Nanobody design against a formylmethanofuran dehydrogenase subunit E domain-containing protein

The target was a formylmethanofuran dehydrogenase subunit E domain-containing protein from unclassified Candidatus Omnitrophota, possibly just one domain of it.

Target sequence: MDKKELLKAGIRFHGHLGPYLVLGLLAGGIALKKLNCKKHFGVKVKVYGATEKPKSCLIDGLQLSTGATFGKGNILKVPAKKIKIAVSNTMNNKKLEVSLKAGLVERLSAAKTHRDSEELALDLYKSEPSVLFKLT

Starting nanobody, numbered sequentially rather than by an antibody scheme: QVQLQESGGGLVQAGGSLRLSCAASGSISRKYNMGWYRQAPGKEREFVAGIIRDYLEFYADSVKGRFTISRDNDTVYLQMNSLKPEDTAVYYCAAASSSNVEDEGLIDYWGQGTQVTVSS

Predicted complex (target, then binder):
């Protein structure tokens, strides 16, 4: 699925375009590539610090990009102060943690209106993932 | 308050082309996502095309490859090529603060409509 088609699927599923939706789409894609995970059934995801709106919109993006779903029980949310996405390859047990770079956290805090949020979402979706995420 | 005014409708032979325009009152380009819907006689109004900002274009399956939506600030366009008699309808410009432009229920403002008639 190409990059624009994935974003359209995200909007259709989620109901609107927002920055956390986009971050979930991007973070999941990077994590699967780095871990060489099979989408849907070869992956497990734990999402920290995204239990309430608007941060919880990250989970919708992650479900689409990784194929891990609440229905299958391979994505979980965990209370925490900071956003962290822990991804595991279930075939070989390799793991990756995705966190947000400090500059991105500031940009997310500065978006005050619905208009600002849509604009930010598109800017993020066009960005290189290395500008957005810290991988450990 | 947003007011939308369509233009460019008319009568055209099958296989021909038309370009619809929608001018919006005020500066709406930064606040609203835009789209086109159409309604044939005796049918429900249906989505035709939509655009989020200047980046993401959506099309109904029935018009993919033939119609192109584009936007220049407060004006949205629908280029309609390879027109068929079944494209005959009143075409409505639509504006939504929502990015889900395919959902008719989330459209905030509608134009008055412009008639497109495609003769066989």

Nothing here rests on binding measurements; every structure and every effect was predicted.

1. The first candidate put S98R and N100D into CDR3 of the starting nanobody, which served as the parent sequence, meaning the best design so far. S98 had only grazed target G15, and N100 had lightly touched target I11 and G15. Predicted affinity was essentially unchanged, and neither mutation was kept. R98 brushed target H16 and E118, D100 brushed G15, and binder S99 gained a backbone hydrogen bond with E118. Neither new charge found a firm partner, which may be why so little happened.

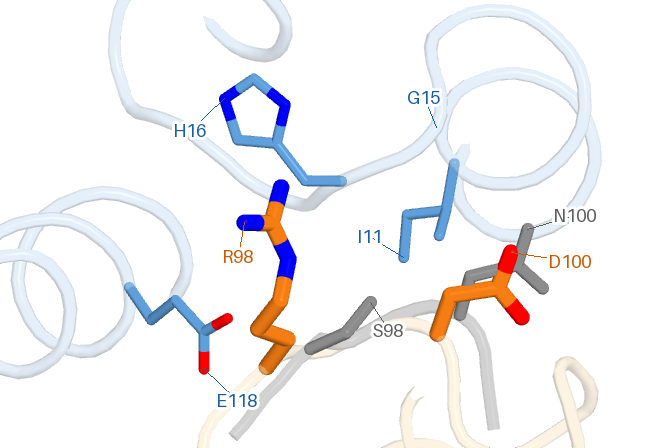
S98R and N100D near target I11, G15, H16 and E118, with old side chains in gray, new ones in orange and target residues in blue. Throughout, dashed lines are the polar contacts of just the one model drawn; only those that persist from model to model count as bonds in the text.

2. Next came L56K in CDR2, where the leucine had rested against target K4, L7 and K8. Predicted affinity was far lower, and the mutation was dropped. The candidate could not be placed reliably on the target, so its contacts were unknown. Leucine can nestle against another leucine and the hydrocarbon stems of lysines, whereas the mutation probably brought a positive charge between two others.

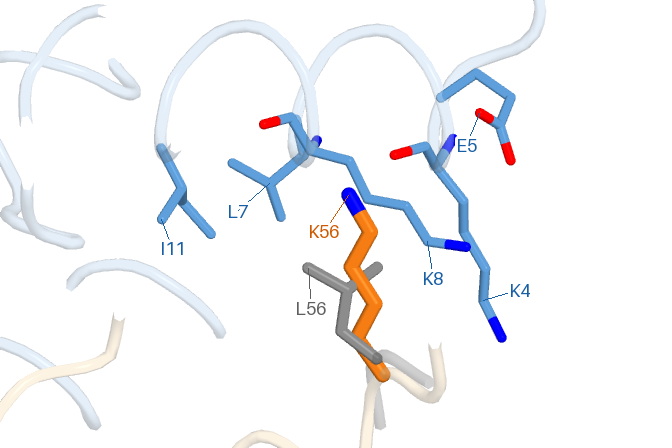
L56K, overlaid on the parent sequence's pose, with target K4, E5, L7, K8 and I11.

3. E57G and F58R changed the next two CDR2 positions. E57 had made a backbone hydrogen bond with target K8, and F58 had lain against target K8 and R12. This candidate, too, had much lower predicted affinity and was discarded. Again no trustworthy pose emerged. Removing an acid and replacing an aromatic ring with arginine plausibly suited this basic helix poorly, and glycine may have loosened the loop, but the two effects could not be separated.

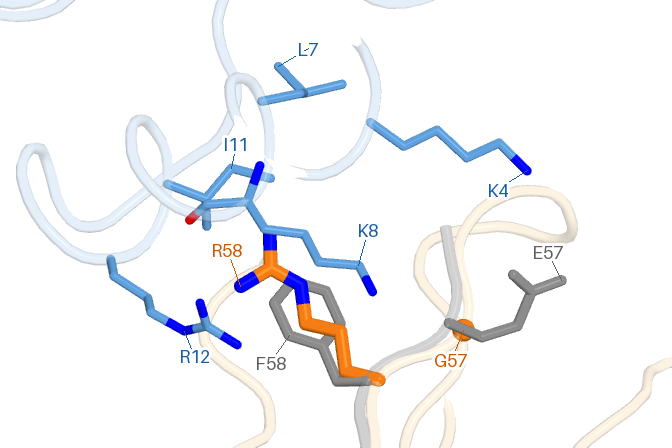
E57G and F58R, overlaid on the parent sequence's pose, with target K4, L7, K8, I11 and R12.

4. S97L replaced a CDR3 serine that had been in faint contact with target H114 and E118. Predicted affinity stayed about level, so the parent sequence remained. The leucine merely skimmed E118. It apparently fitted in this background but found no nonpolar surface to cover.

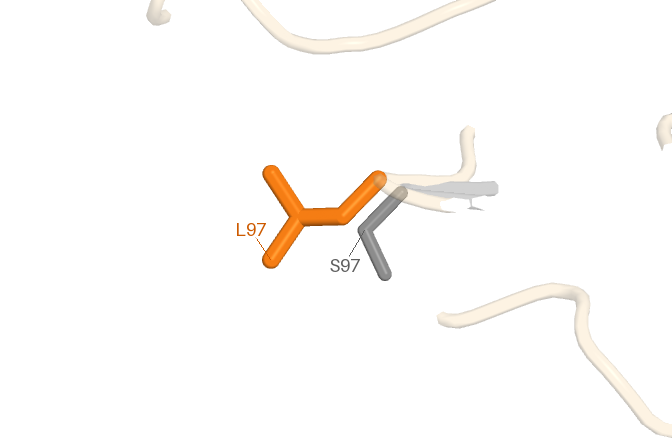
S97L, with no target residue near enough to be drawn.

5. This candidate combined K31S in CDR1 with S98G in CDR3. K31 had grazed target R115, and S98 had grazed target G15. Predicted affinity was higher, and the candidate became the parent sequence, carrying both mutations forward. S31 still touched R115 only lightly, and G98 had no consistent contact, so the contacts did not explain the gain. Removing a positive charge near R115 may have helped, as may the backbone freedom of glycine, but neither mutation was tried alone.

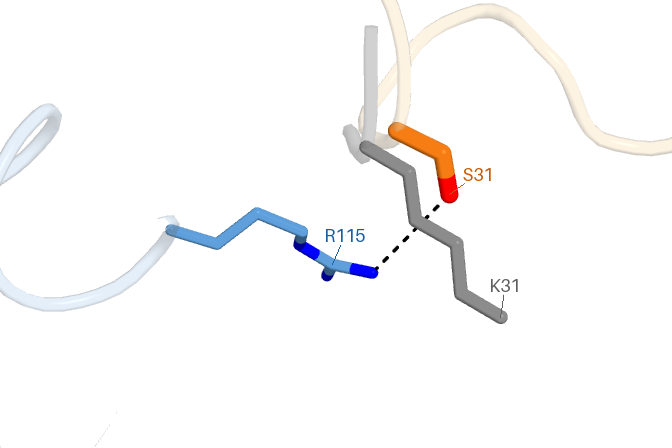
K31S beside target R115.

6. N100I was then made in CDR3, where the asparagine had just reached target G15. The mutation gave higher predicted affinity and joined K31S and S98G in the new parent sequence. I100 settled against target I11 and G15, and binder I52 in CDR2 now met I11 as well. The likely benefit was a small hydrophobic cluster, with isoleucines from two loops closing around the target's isoleucine. G15, having no side chain, presumably left room for a branched group to approach.

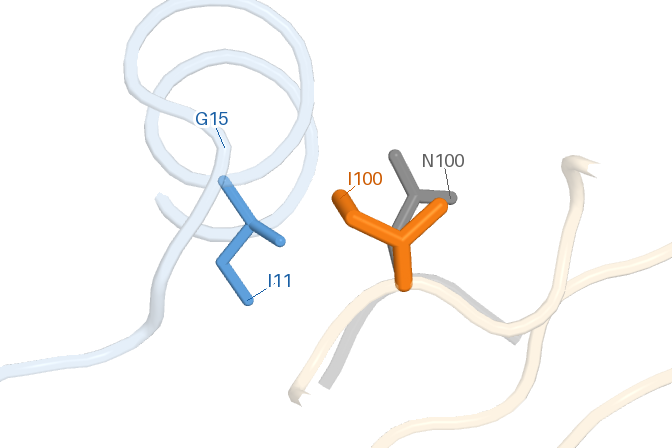
N100I with target I11 and G15.

7. S97Q was paired with I100L. S97 had lightly touched target H114, while I100 had sat against target I11 and G15. Predicted affinity was far lower, and the pair was set aside. Q97 made no lasting contact, and L100 lay against I11 and target R12 instead of G15. Binder S99 lost its contact with target H16 and its hydrogen bond to the backbone of target L17, and binder R30 lost its backbone hydrogen bond with target R115. CDR3 seemed to have shifted in its seat, though either mutation could have caused that.

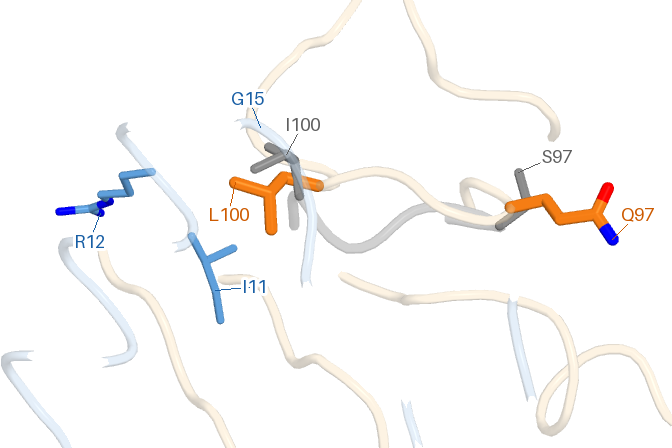
S97Q and I100L with target I11, R12 and G15.

8. The next candidate carried R30S in CDR1 and G98R in CDR3. R30 had formed a backbone hydrogen bond with target R115, and G98 had skimmed target H114 and E118. The result was a much lower predicted affinity, and neither mutation was retained. S30 preserved the backbone bond and added another hydrogen bond to R115, while R98 made the same slight contacts as glycine. These contacts did not account for the loss. Arginine at 98 had also been tolerated in the first candidate, so any cost from it probably depended on the surrounding sequence.

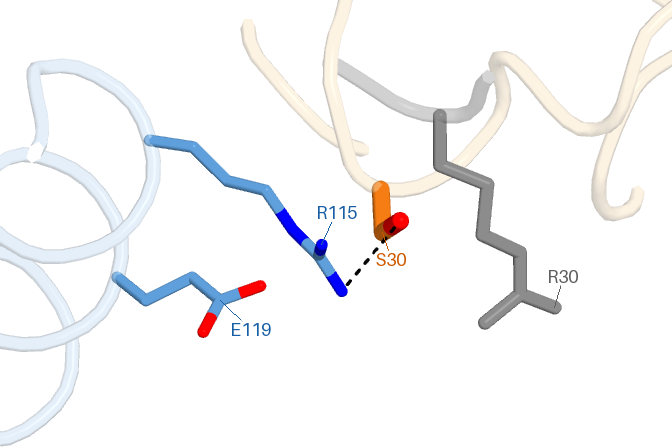
R30S with target R115 and E119.

9. R30S appeared again, now with I100G. In the parent sequence, R30 had its backbone hydrogen bond with target R115, and I100 covered target I11 and G15. Predicted affinity came out far lower, and the parent sequence stood. S30 only brushed R115, G100 had no stable contact, and binder I52 came away from I11. Dismantling the hydrophobic cluster was a likely cause, although R30S, now present in two candidates with large predicted losses, may have contributed.

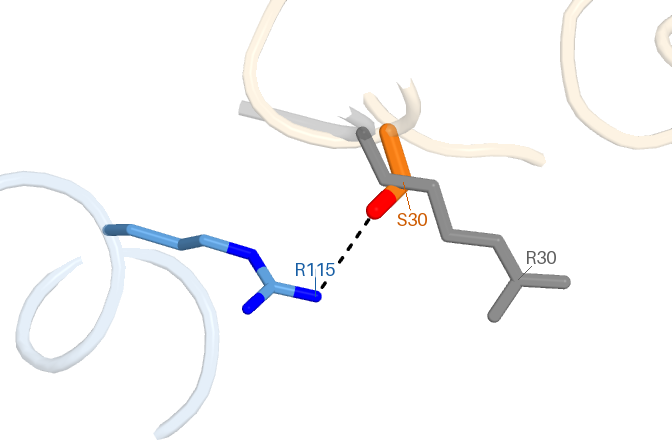
R30S beside target R115.

10. G98D was tried alone, at the glycine that had grazed target H114 and E118. It was rejected, with predicted affinity much lower. D98 lay against H114 and hydrogen-bonded to it, and binder R53 gained close contact with target E119. However, binder S99 lost its contact with target H16 and its bond to the target L17 backbone, and binder R30 lost its backbone bond with target R115. The new grip on H114 apparently came at the expense of more valuable contacts nearby.

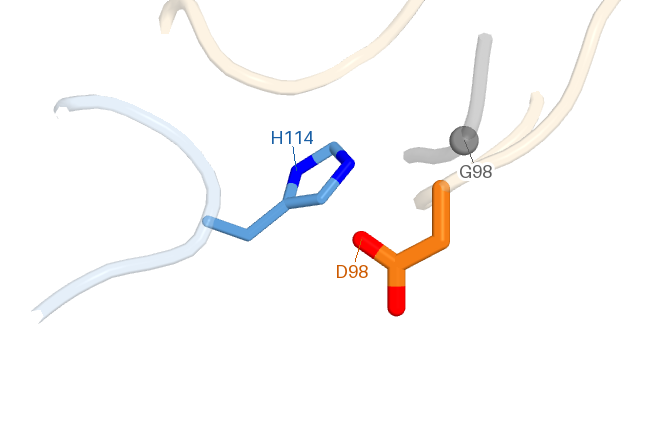
G98D with target H114.

11. R53Q in CDR2 was combined with S99F in CDR3. R53 had lain against target E118 and L122 and formed a salt bridge with target E119, despite being near the like charge of target R115. S99 had fitted against target H16 and L17, hydrogen-bonding to the L17 backbone and to E118. Predicted affinity was far lower, and both mutations were abandoned. Q53 stayed on L122 and hydrogen-bonded to E118, without the salt bridge. F99 moved to target I11, as did binder F58, while binder I100 lost both I11 and G15. The ring was probably too large for the serine's polar niche and displaced I100, though the missing salt bridge could also have mattered.

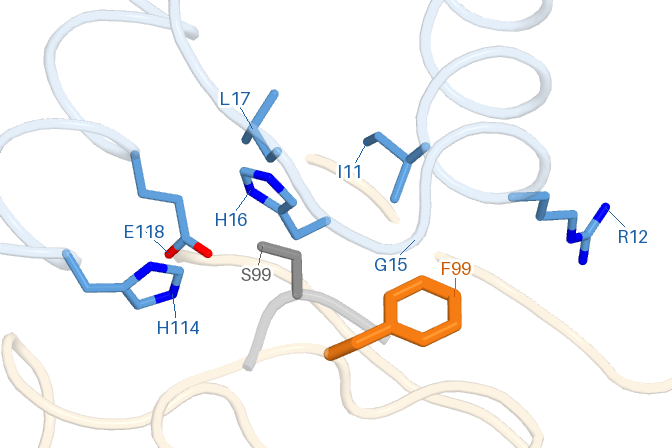
S99F with target I11, R12, G15, H16, L17, H114 and E118.

12. N33H in CDR1 came with R53D in CDR2. N33 had hydrogen-bonded to target E118, and R53 had touched E118 and L122 and paired with E119, close to target R115. Predicted affinity was lower, so the parent sequence was kept. H33 had no dependable contact. D53 remained on L122 but formed a salt bridge with target K126, and the whole pose shifted. Binder S29, R30 and I100 picked up contacts with target R115, E119 and R12, respectively. Meanwhile R30 lost its backbone bond with R115, binder I52 left target I11, and binder Y55 left L122. The new arrangement seemed to repay only part of what the two mutations gave up.

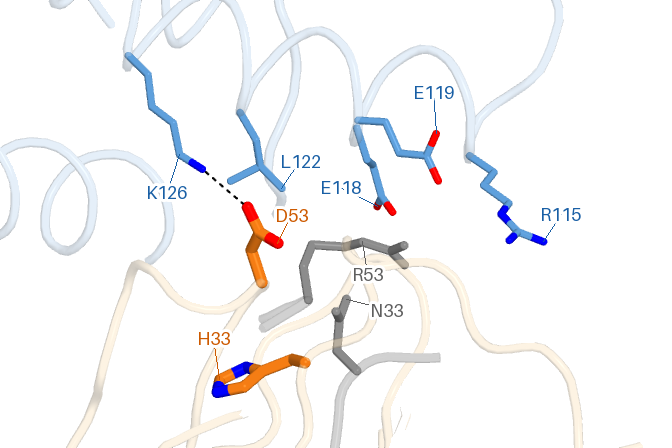
N33H and R53D with target R115, E118, E119, L122 and K126.

13. S97Y placed an aromatic ring where serine had brushed target H114. The candidate had far lower predicted affinity and went no further. Y97 rested on H114, binder F58 reached target I11, and binder I100 gained contact with target R12 and a hydrogen bond between its backbone and that of target G15. Lost were binder R30's backbone bond with target R115, binder L56's contact with target K8, and binder S99's contact with target H16. Accommodating the tyrosine seemed to disturb all three loops.

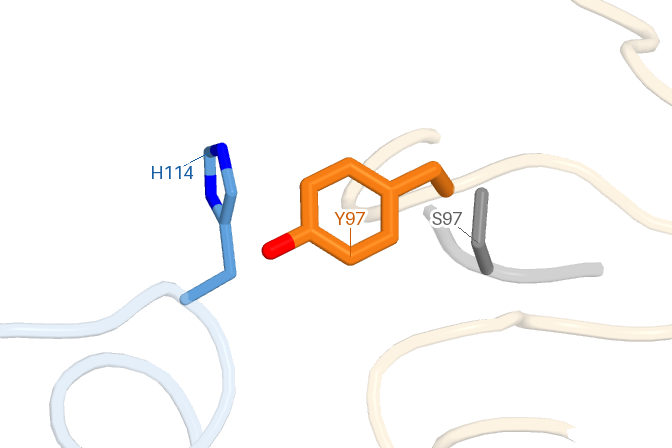
S97Y with target H114.

14. S31L changed the CDR1 serine that had lightly touched target R115. Predicted affinity hardly moved, and the serine was retained. L31 did lie more fully against R115. Contact with a flexible, probably exposed arginine apparently added little, suggesting that this position accepted neutral side chains of different sizes.

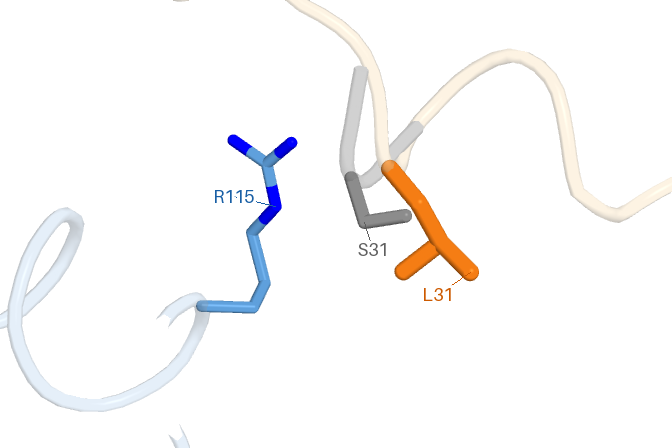
S31L with target R115.

15. S31E and R53D put two acids near target R115. S31 had grazed that arginine, and R53 had been close to it while touching target E118 and L122 and forming its salt bridge with target E119. Predicted affinity was much lower, and the pair was not adopted. E31 made a backbone hydrogen bond with R115 but no salt bridge, D53 kept only L122, and binder I52 lost target I11. Target E118 and E119 may have made this area unwelcoming to acids despite R115. Every replacement of R53 had accompanied a predicted loss, though always alongside another mutation.

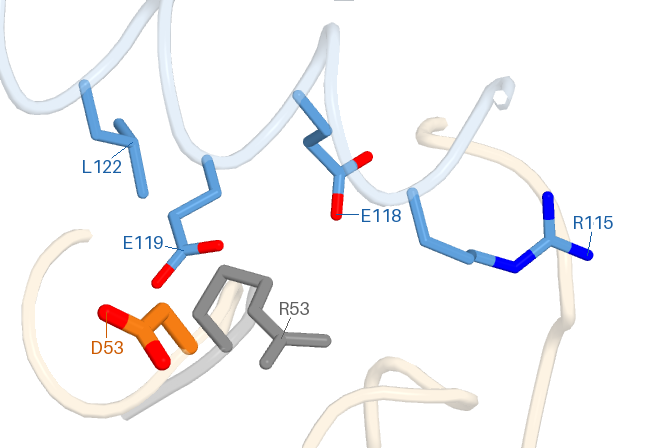
R53D with target R115, E118, E119 and L122.

16. S97E introduced an acid at the serine that had skimmed target H114. Here predicted affinity was far lower, and the parent sequence stayed. E97 found no regular partner. As with tyrosine, binder F58 reached target I11, and binder I100 gained target R12 and a backbone bond with target G15. Binder R30 lost its backbone bond with target R115, and binder S99 lost target H16 and its bond to the target L17 backbone. Similar rearrangements from such different side chains suggested that serine helped CDR3 keep its seat in this parent sequence. Leucine had been tolerated, but before G98 and I100 were present.

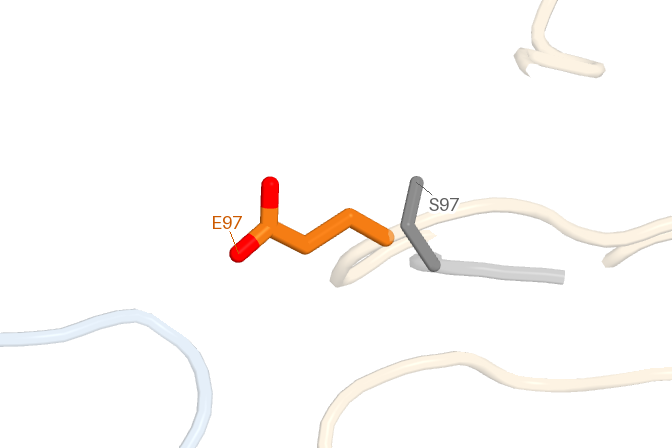
S97E, with no target residue lying close enough to show.

17. I100Y replaced the isoleucine that had covered target I11 and G15. A much lower predicted affinity followed, and the isoleucine was kept. Y100 lay against target R12 and G15, and neither it nor binder I52 held on to I11. Binder S31 and S97 gained backbone hydrogen bonds with target R115, apparently too little to compensate. The site seemed to reward isoleucine's compact shape rather than bulk alone.

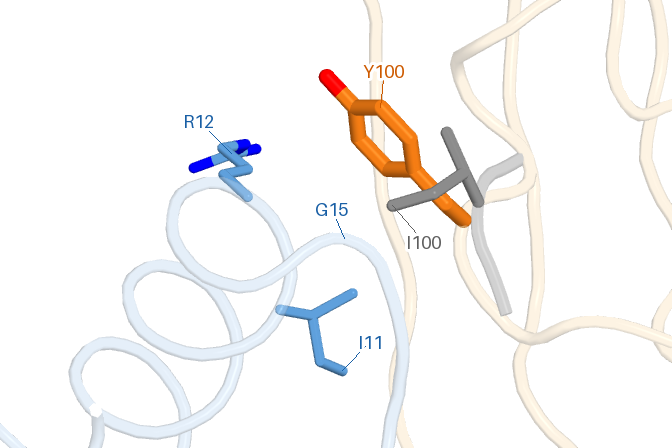
I100Y with target I11, R12 and G15.

18. G98L added a nonpolar side chain where glycine had lightly touched target H114 and E118. Predicted affinity was far lower, and the mutation was discarded. L98 leaned on H114, while binder S99 lost its contacts with target H16 and L17, including the hydrogen bond to the L17 backbone. As with aspartate, engaging H114 from this position seemed to pull the neighboring serine out of place.

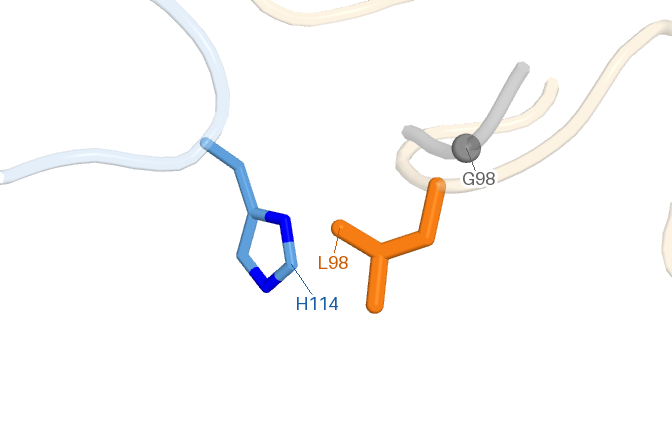
G98L with target H114.

The best design overall was candidate 6, carrying K31S, S98G and N100I. Its predicted affinity was far higher than that of the starting nanobody, and its interface was modelled with moderate confidence.

Final sequence: QVQLQESGGGLVQAGGSLRLSCAASGSISRSYNMGWYRQAPGKEREFVAGIIRDYLEFYADSVKGRFTISRDNDTVYLQMNSLKPEDTAVYYCAAASGSIVEDEGLIDYWGQGTQVTVSS

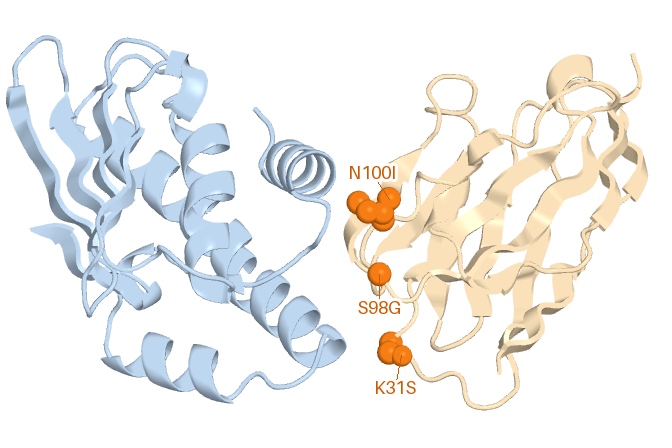
The whole final complex, with the target in pale blue, the binder in pale orange and the side chains that differ from the start as orange spheres.

Taken together, the predictions favored a compact hydrophobic side chain at binder position 100, with isoleucine covering target I11 and G15 alongside binder I52. Beside it they favored a small hydrogen-bonding residue, S99, against target H16, L17 and E118. In the final background, S97 and G98 were best left small, since larger replacements fared poorly even when they gained contacts.

Along the target's basic helix, the favored designs laid nonpolar L56 and F58 against target K4, L7, K8 and R12, while binder E57 and E102 formed salt bridges with K4 and R12. Binder Y55 spanned target K4, L122 and K126, though it and E102 were never varied. On the other helix, they kept binder R53 paired with target E119, N33 hydrogen-bonded to target E118, and R30 at target R115, with a neutral residue at 31; the support for these came largely from paired mutations. The predictions argued against adding positive charge at binder positions 56 to 58, placing an acid at 53, or accepting a new contact that unseated S99 or broke up the cluster around target I11.